Engineer: The target is an anti-sigma-factor antagonist from Bacillaceae: MNGTIKPLNRGAAIRFPVKDDIRDIVDFRSAMLDRIEKGETYLTVDMSDTLVVDSAGLGILVTGYKRLQEKGGHLIIRGVRNSVKETFVQARLSDIFTFQ

The starting binder is a nanobody, numbered sequentially along its chain: QVQLVESGGGLVQAGDSLRLSCAASGLTVSSHPMGWFRQAPGREREFVASIRRNGRTTYGTDSVKGRFAISRDNAKNTMYLQMNSLKPEDTAVYYCAAAAVRGGLIAEIYWGQGTQVTVSS

Modelled complex:
Amino acid sequence: MNGTIKPLNRGAAIRFPVKDDIRDIVDFRSAMLDRIEKGETYLTVDMSDTLVVDSAGLGILVTGYKRLQEKGGHLIIRGVRNSVKETFVQARLSDIFTFQ
Amino acid sequence: QVQLVESGGGLVQAGDSLRLSCAASGLTVSSHPMGWFRQAPGREREFVASIRRNGRTTYGTDSVKGRFAISRDNAKNTMYLQMNSLKPEDTAVYYCAAAAVRGGLIAEIYWGQGTQVTVSS
Repeated sequence: MNGTIKPLNRGAAIRFPVKDDIRDIVDFRSAMLDRIEKGETYLTVDMSDTLVVDSAGLGILVTGYKRLQEKGGHLIIRGVRNSVKETFVQARLSDIFTFQ
Repeated sequence: QVQLVESGGGLVQAGDSLRLSCAASGLTVSSHPMGWFRQAPGREREFVASIRRNGRTTYGTDSVKGRFAISRDNAKNTMYLQMNSLKPEDTAVYYCAAAAVRGGLIAEIYWGQGTQVTVSS
């Protein structure tokens, strides 16, 4: 085992916005980017309450993925319903995220 | 180019009303989630009100509910914030914001430059 590998810095999951509401979008984007700036390399997004995701929601997730990729990190999507996961497949995004 | 320009701020007395305007270009106000935020000196920016693409609205605190009303005029491509019964604690720079998706998958938040509202007692 390589004892020089730093522990993954992982916080609590951030809830994905359920409504198409600028307040929730701003809060989510800020929380995500702030955690990445503070050094988190594994970021978990909780989509358990998400019934539908549109292109704006996918775009925010891609932004987080790109920022984490720069640090060798991953975006983890937790609690996604199968119907919502199909949206990721149709958008050709299923390979860049880790689903739990 | 997306641009949001606020106007309608000023110095007023407690109890007065003001209407703020957010004129948009480069996006259609009815097609994007939009809202108002404010920042008082030494404080973090706080949410005031939002209007979703479907027209439904949300307000930040109980003190804002019932005094403020967010709306839009699609023909003028403008969002509004009607502020009634103003209080000194409403003193802040008010910003409008819109969330837009460009080039498919990248979401952006566009902010105006802000308009100052000052409420004297």

Analyst: All structures and effects on binding here are computed, not measured.

Engineer: Binder Pro33 in CDR1 rests against target Asp20, Ile22 and Ile25. Binder Leu105 in CDR3 touches target Leu93 and shares a backbone hydrogen bond with Gly59. What would p.Pro33Trp/p.Leu105Trp do?

Analyst: Predicted binding weakens greatly, and no reliable pose emerges. Crowding is plausible, but this pair cannot single out either tryptophan.

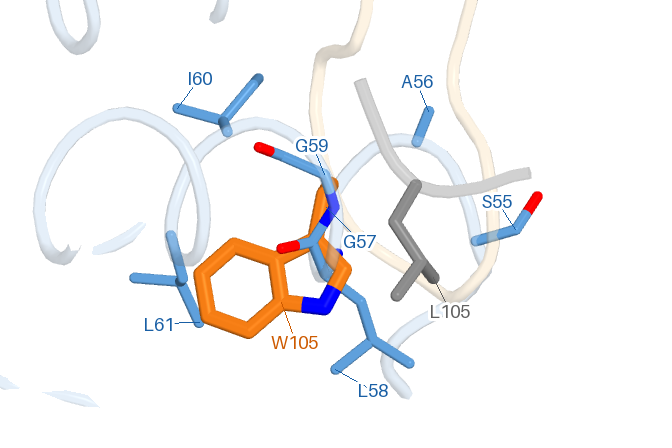
Replacement p.Leu105Trp is overlaid on the earlier pose, old side chain gray and new orange, with target Ser55 through Leu61 in blue. In every panel, a dashed line is a polar contact in that particular model; some don't hold up in repeat predictions, and the text doesn't count them.

Engineer: Binder Thr58 in CDR2 hydrogen-bonds to target Asp21. Is p.Thr58Ser deleterious?

Analyst: No, it is predicted to be about neutral. Serine keeps the bond, suggesting threonine's methyl group adds little. The starting sequence remains the working design.

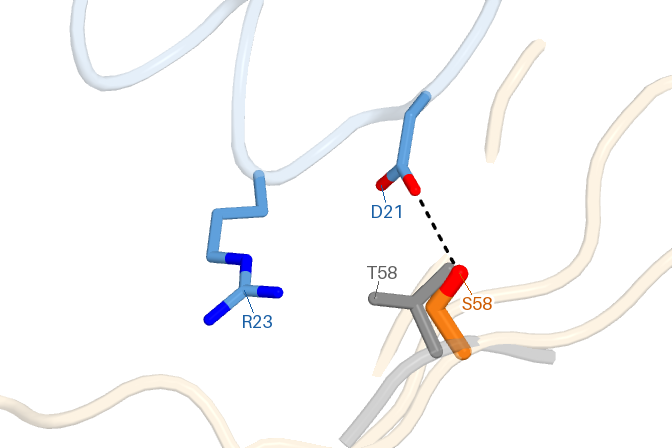
Replacement p.Thr58Ser is shown with target Asp21 and Arg23.

Engineer: Binder Ser50 in CDR2 also hydrogen-bonds to target Asp21. With p.Ser50Glu as the only difference, would binding stay the same?

Analyst: No, it is expected to decrease. Glutamate bonds to the target backbone at Ile22 and Arg23, but brings its negative charge beside Asp21. That aspartate gains a salt bridge with binder Arg52 and loses its bond to binder Thr58. Repulsion probably outweighs the gains.

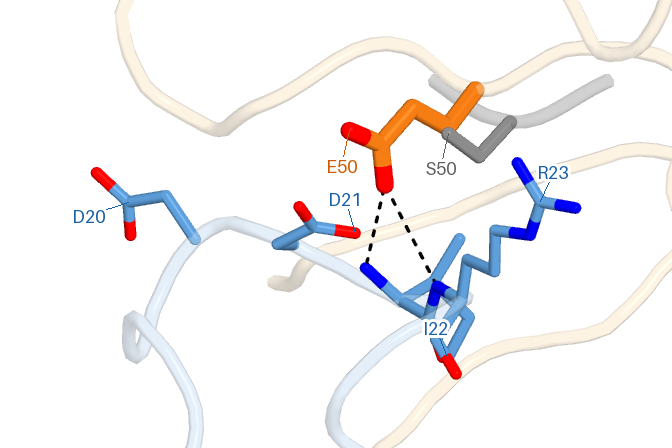
Replacement p.Ser50Glu is shown with target Asp20 through Arg23.

Engineer: Binder Val101 in CDR3 lies against target Ser55 and Ala56. Is binding diminished in the p.Val101Thr variant?

Analyst: No, modelled binding is essentially undiminished. The similarly shaped threonine trades packing for a hydrogen bond to target Ser55, apparently an even exchange. Valine stays.

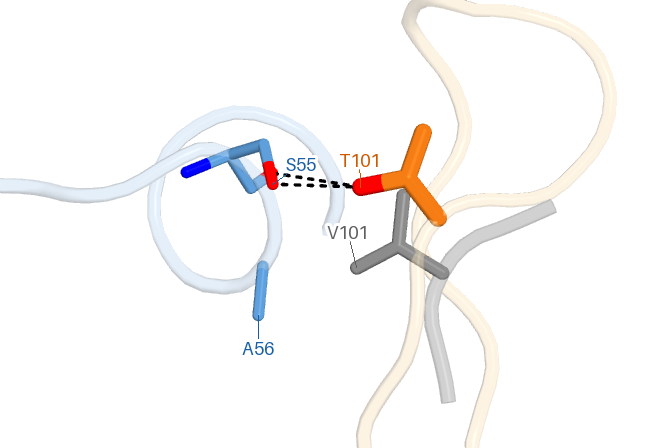
Replacement p.Val101Thr is shown with target Ser55 and Ala56.

Engineer: In CDR3, binder Ile106 grazes target Gly59, Thr63 and Lys66, while binder Glu108 has no lasting contact. Suppose p.Ile106Ala/p.Glu108Asp were introduced?

Analyst: Predicted binding improves, and both enter the working design. Binder Ala106 makes no persistent contact, Asp108 forms a salt bridge with target Arg29, and binder Ile109 now reaches target Ile22. The shorter acid may position its charge better, though the two replacements' contributions cannot be separated.

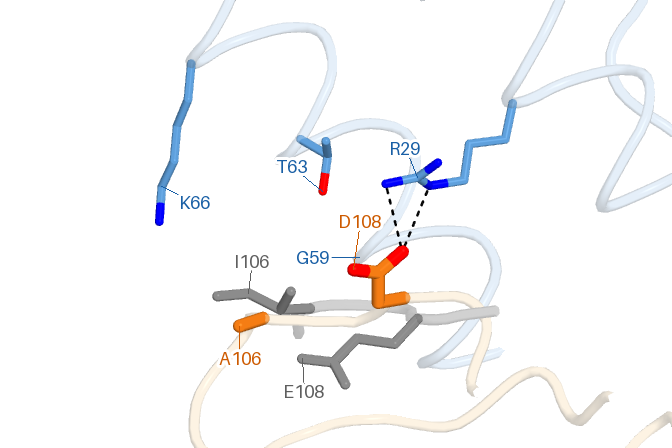
Replacements p.Ile106Ala/p.Glu108Asp are shown with target Arg29, Gly59, Thr63 and Lys66.

Engineer: Is p.Asp108Phe, which replaces that partner of target Arg29, deleterious?

Analyst: Yes, severely so in the prediction, which yields no dependable pose. Phenylalanine cannot form a salt bridge, and its ring may fit poorly.

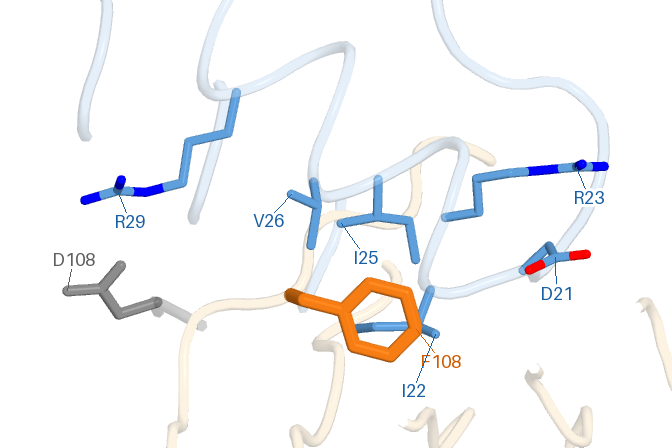
Replacement p.Asp108Phe is overlaid on the earlier pose near target Ile25, Val26 and Arg29.

Engineer: Binder Arg53 in CDR2 forms salt bridges with target Asp20 and Asp54. Binder Ile109 in CDR3 sits against target Ile22 and Val26. Would binding stay the same with p.Arg53Gln/p.Ile109Ala?

Analyst: No, computed binding falls steeply. Glutamine finds no stable partner, and alanine only brushes target Ile22. Binder Pro33 and Ala99 lose target Ile25, and binder Ala107 loses target Ala56, although binder Asp108 gains packing with target Arg29 and Ile60. Lost charge pairing, lost hydrophobic bulk or both could be responsible.

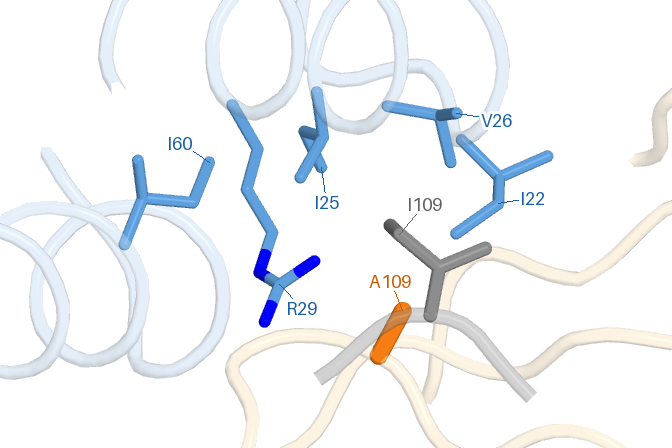
Replacement p.Ile109Ala is shown with target Ile22, Ile25, Val26 and Arg29.

Engineer: Binder Asp108 pairs with target Arg29. Is binding diminished by p.Asp108Trp?

Analyst: Yes, predicted binding is greatly diminished, and the binder cannot be placed with confidence. As with phenylalanine, exchanging a small acid for a large aromatic probably costs both attraction and fit.

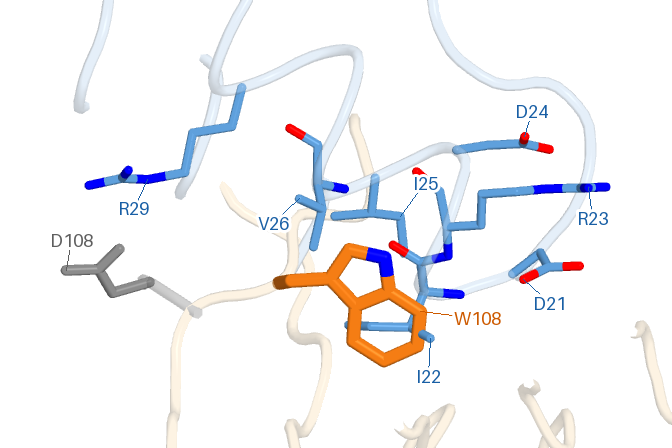
Replacement p.Asp108Trp is overlaid on the earlier pose near target Ile25, Val26 and Arg29.

Engineer: Take binder Arg53 again, bridging target Asp20 and Asp54, and binder Ile109, against target Ile22 and Val26. What would happen with p.Arg53Lys/p.Ile109Ala?

Analyst: Binding is expected to weaken sharply. Lysine bridges only to target Asp20, alanine hardly reaches Ile22, and packing is lost at target Ile25, Ala56 and Gly59. Keeping the positive charge brings no rescue, casting suspicion on the shared p.Ile109Ala without isolating it.

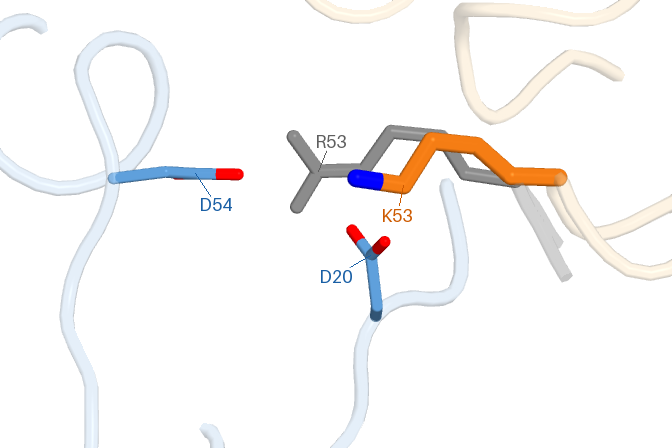
Replacement p.Arg53Lys is shown with target Asp20 and Asp54.

Engineer: Binder Gly35 in CDR1 skims target Ile22, and binder Ser50 bonds to target Asp21. Is p.Gly35Glu/p.Ser50Asn deleterious?

Analyst: Yes, it is predicted to be highly deleterious, leaving no trustworthy pose. Glutamate may force bulk and charge against a hydrophobic surface, and asparagine could disturb the hydrogen bond.

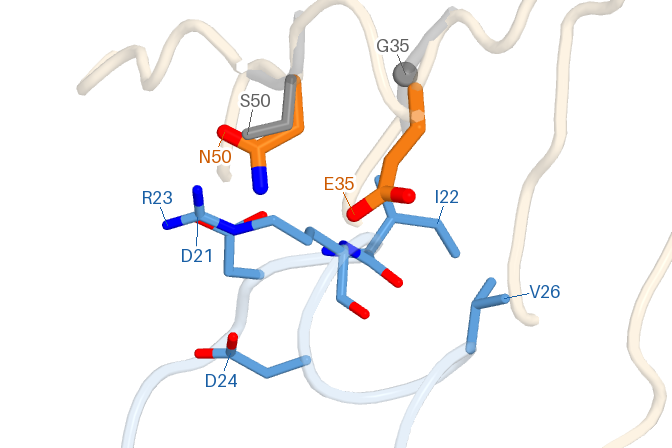
Replacements p.Gly35Glu/p.Ser50Asn are overlaid on the earlier pose near target Asp21, Ile22 and Arg23.

Engineer: In CDR2, binder Thr58 bonds to target Asp21, and binder Tyr59 lightly touches target Arg23. Would binding remain the same with p.Thr58Asn/p.Tyr59Met?

Analyst: Yes, roughly, according to the prediction. Asparagine preserves the hydrogen bond and methionine gives up only a marginal contact, which likely explains it. Neither is kept.

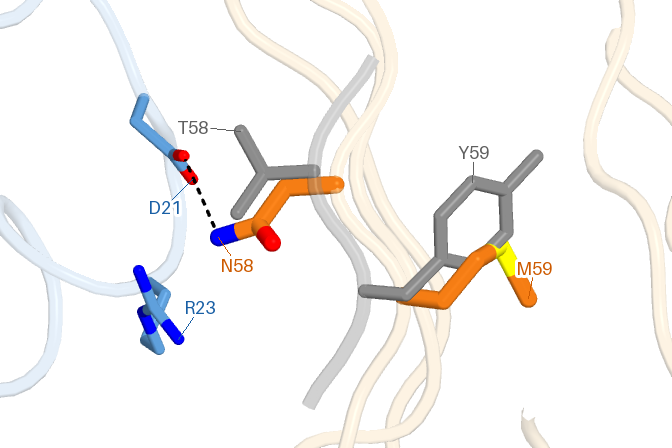
Replacements p.Thr58Asn/p.Tyr59Met are shown with target Asp21 and Arg23.

Engineer: Binder Ala107 in CDR3 nestles against target Ala56 and Gly59. Is binding diminished in the p.Ala107Tyr variant?

Analyst: Yes, modelled binding is diminished, even though tyrosine keeps those contacts and adds target Ile25 and Ile60. The contacts don't explain the loss; perhaps a small side chain lets the loop settle better against the helix.

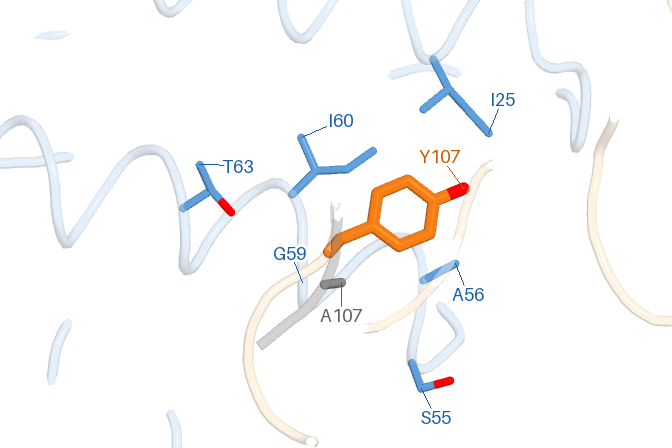
Replacement p.Ala107Tyr is shown with target Ile25, Ala56, Gly59 and Ile60.

Engineer: Binder Pro33 contacts target Asp20, Ile22 and Ile25. Suppose p.Pro33Trp were introduced alone?

Analyst: Predicted binding drops drastically, with no reliable pose. This tryptophan is damaging by itself, probably because it overfills proline's space. The effect of p.Leu105Trp alone remains unknown.

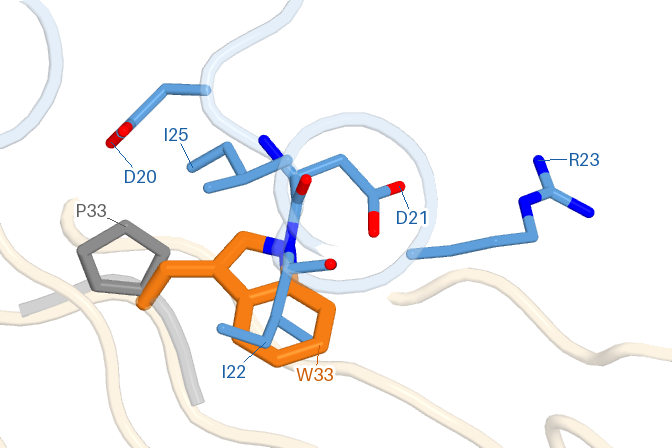
Replacement p.Pro33Trp is overlaid on the earlier pose near target Asp20, Ile22 and Ile25.

Engineer: Binder Ala100 in CDR3 just reaches target Ala56, and binder Asp108 pairs with target Arg29. Is p.Ala100Val/p.Asp108Phe deleterious?

Analyst: Yes, the computed loss is large and the pose uncertain. Phenylalanine alone does similar damage, so valine offers no evident rescue, and its own effect is unresolved.

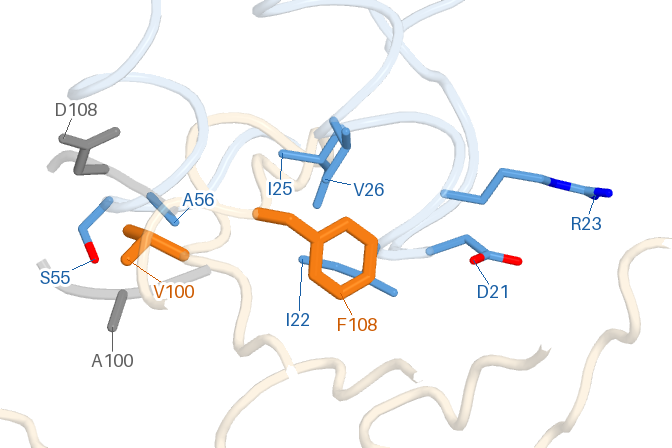
Replacements p.Ala100Val/p.Asp108Phe are overlaid on the earlier pose near target Ile25, Val26, Ser55 and Ala56.

Engineer: If p.Asp108Arg, reversing the charge paired with target Arg29, were the only difference, would binding stay the same?

Analyst: No, it is predicted to decrease. The new arginine holds no contact, and binder Ile109 loses target Ile22. All three substitutes for this aspartate remove the salt bridge, suggesting it matters; flexible arginine may suffer less than the aromatics because it can swing away.

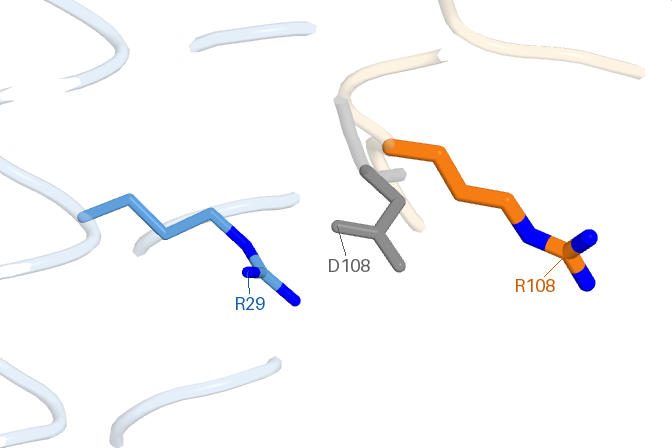
Replacement p.Asp108Arg is shown with target Arg29.

Engineer: Binder His32 in CDR1 has no persistent target contact. Is binding diminished by p.His32Asn?

Analyst: No, predicted binding is enhanced, and asparagine joins the working design. It makes no lasting contact either, and binder Ile109 loses target Ile22, so the contacts don't account for the gain. An effect on loop shape is possible.

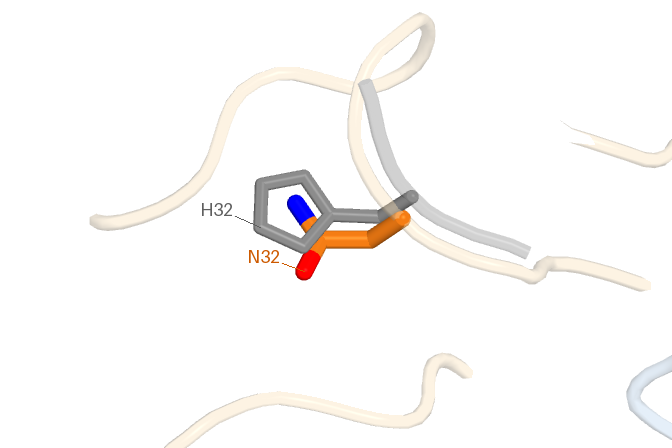
Replacement p.His32Asn is shown with no target residue near enough to draw.

Engineer: Binder Arg53 bridges target Asp20 and Asp54, with a backbone hydrogen bond to Asp20 too. Binder Thr58 bonds to target Asp21. What would p.Arg53Gln/p.Thr58Ser do?

Analyst: Binding is expected to improve, and both are carried forward. Glutamine touches and hydrogen-bonds to target Asp54, while serine keeps the Asp21 bond. Binder Pro33 gains target Asp54, and binder Leu105 gains target Val62. Serine's earlier neutrality hints that glutamine helps, though the background differs. Arginine is evidently dispensable here, further implicating p.Ile109Ala in the earlier losses.

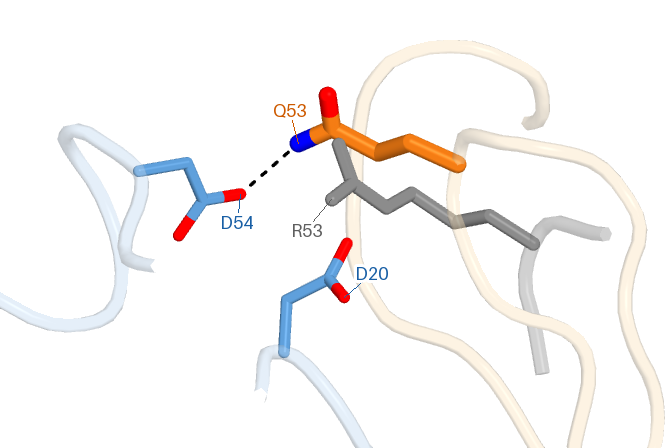
Replacement p.Arg53Gln is shown with target Asp20 and Asp54.

Engineer: Binder Met34 in CDR1 grazes target Ile22. Binder Arg52 in CDR2 forms a salt bridge with target Asp20 while lying against the like-charged Lys19. Is p.Met34Phe/p.Arg52Glu deleterious?

Analyst: Yes, strongly so in the prediction, and neither is kept. Phenylalanine still only grazes target Ile22. Glutamate loses the bridge and sits beside target Asp21, while binder Arg56 approaches target Lys19 and binder Pro33 loses target Asp54. Charge repulsion is a likely cause, though phenylalanine may contribute.

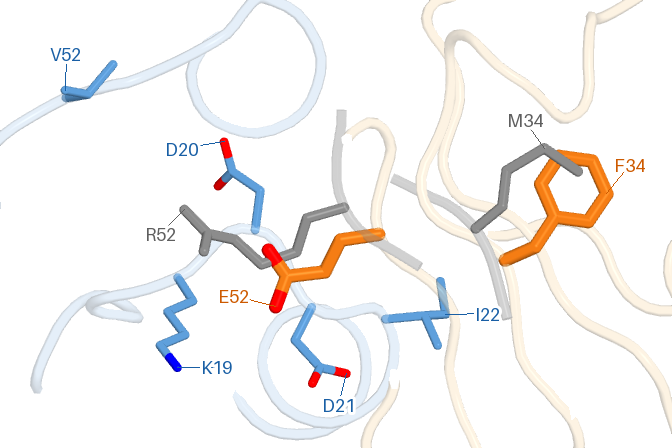
Replacements p.Met34Phe/p.Arg52Glu are shown with target Lys19 through Ile22.

Engineer: Which design is best overall?

Analyst: The one carrying p.His32Asn/p.Arg53Gln/p.Thr58Ser/p.Ile106Ala/p.Glu108Asp, with a confidently modelled interface and far better predicted binding than the start: QVQLVESGGGLVQAGDSLRLSCAASGLTVSSNPMGWFRQAPGREREFVASIRQNGRTSYGTDSVKGRFAISRDNAKNTMYLQMNSLKPEDTAVYYCAAAAVRGGLAADIYWGQGTQVTVSS

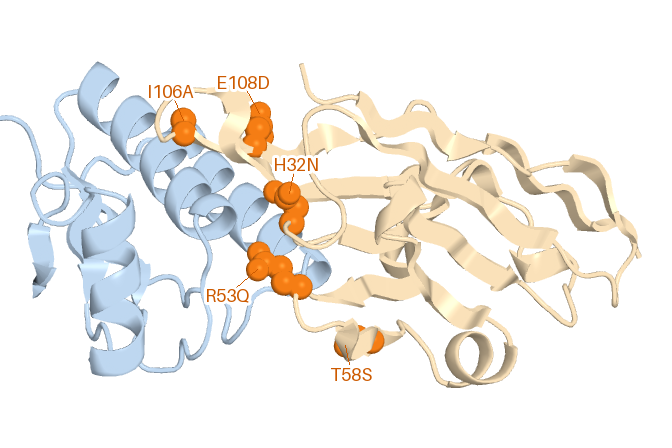
The final complex shows the target in pale blue, the binder in pale orange and the side chains changed from the start as orange spheres.

Engineer: What does this target want from a binder?

Analyst: The predictions favor hydrophobic cover for target Ile22, Ile25 and Val26, supplied by binder Pro33, Ala99 and Ile109 with framework Phe37 and Trp111. Along the target helix around Gly59, they favor a small residue at binder 107, accompanied by Val101 and Leu105.

Among polar contacts, they favor aspartate at binder 108 facing target Arg29, uncharged hydrogen-bond donors at binder 50 and 58 facing target Asp21, and arginine at binder 52 facing target Asp20. Glutamine at binder 53 suits target Asp54, and asparagine at binder 32 seems to help indirectly.

They disfavor large aromatics at binder 33, 107 and 108, and like charges beside target Asp21 or Arg29. Shortening binder Ile109 or putting an acid at binder 35 also looks risky, though that evidence comes only from paired replacements.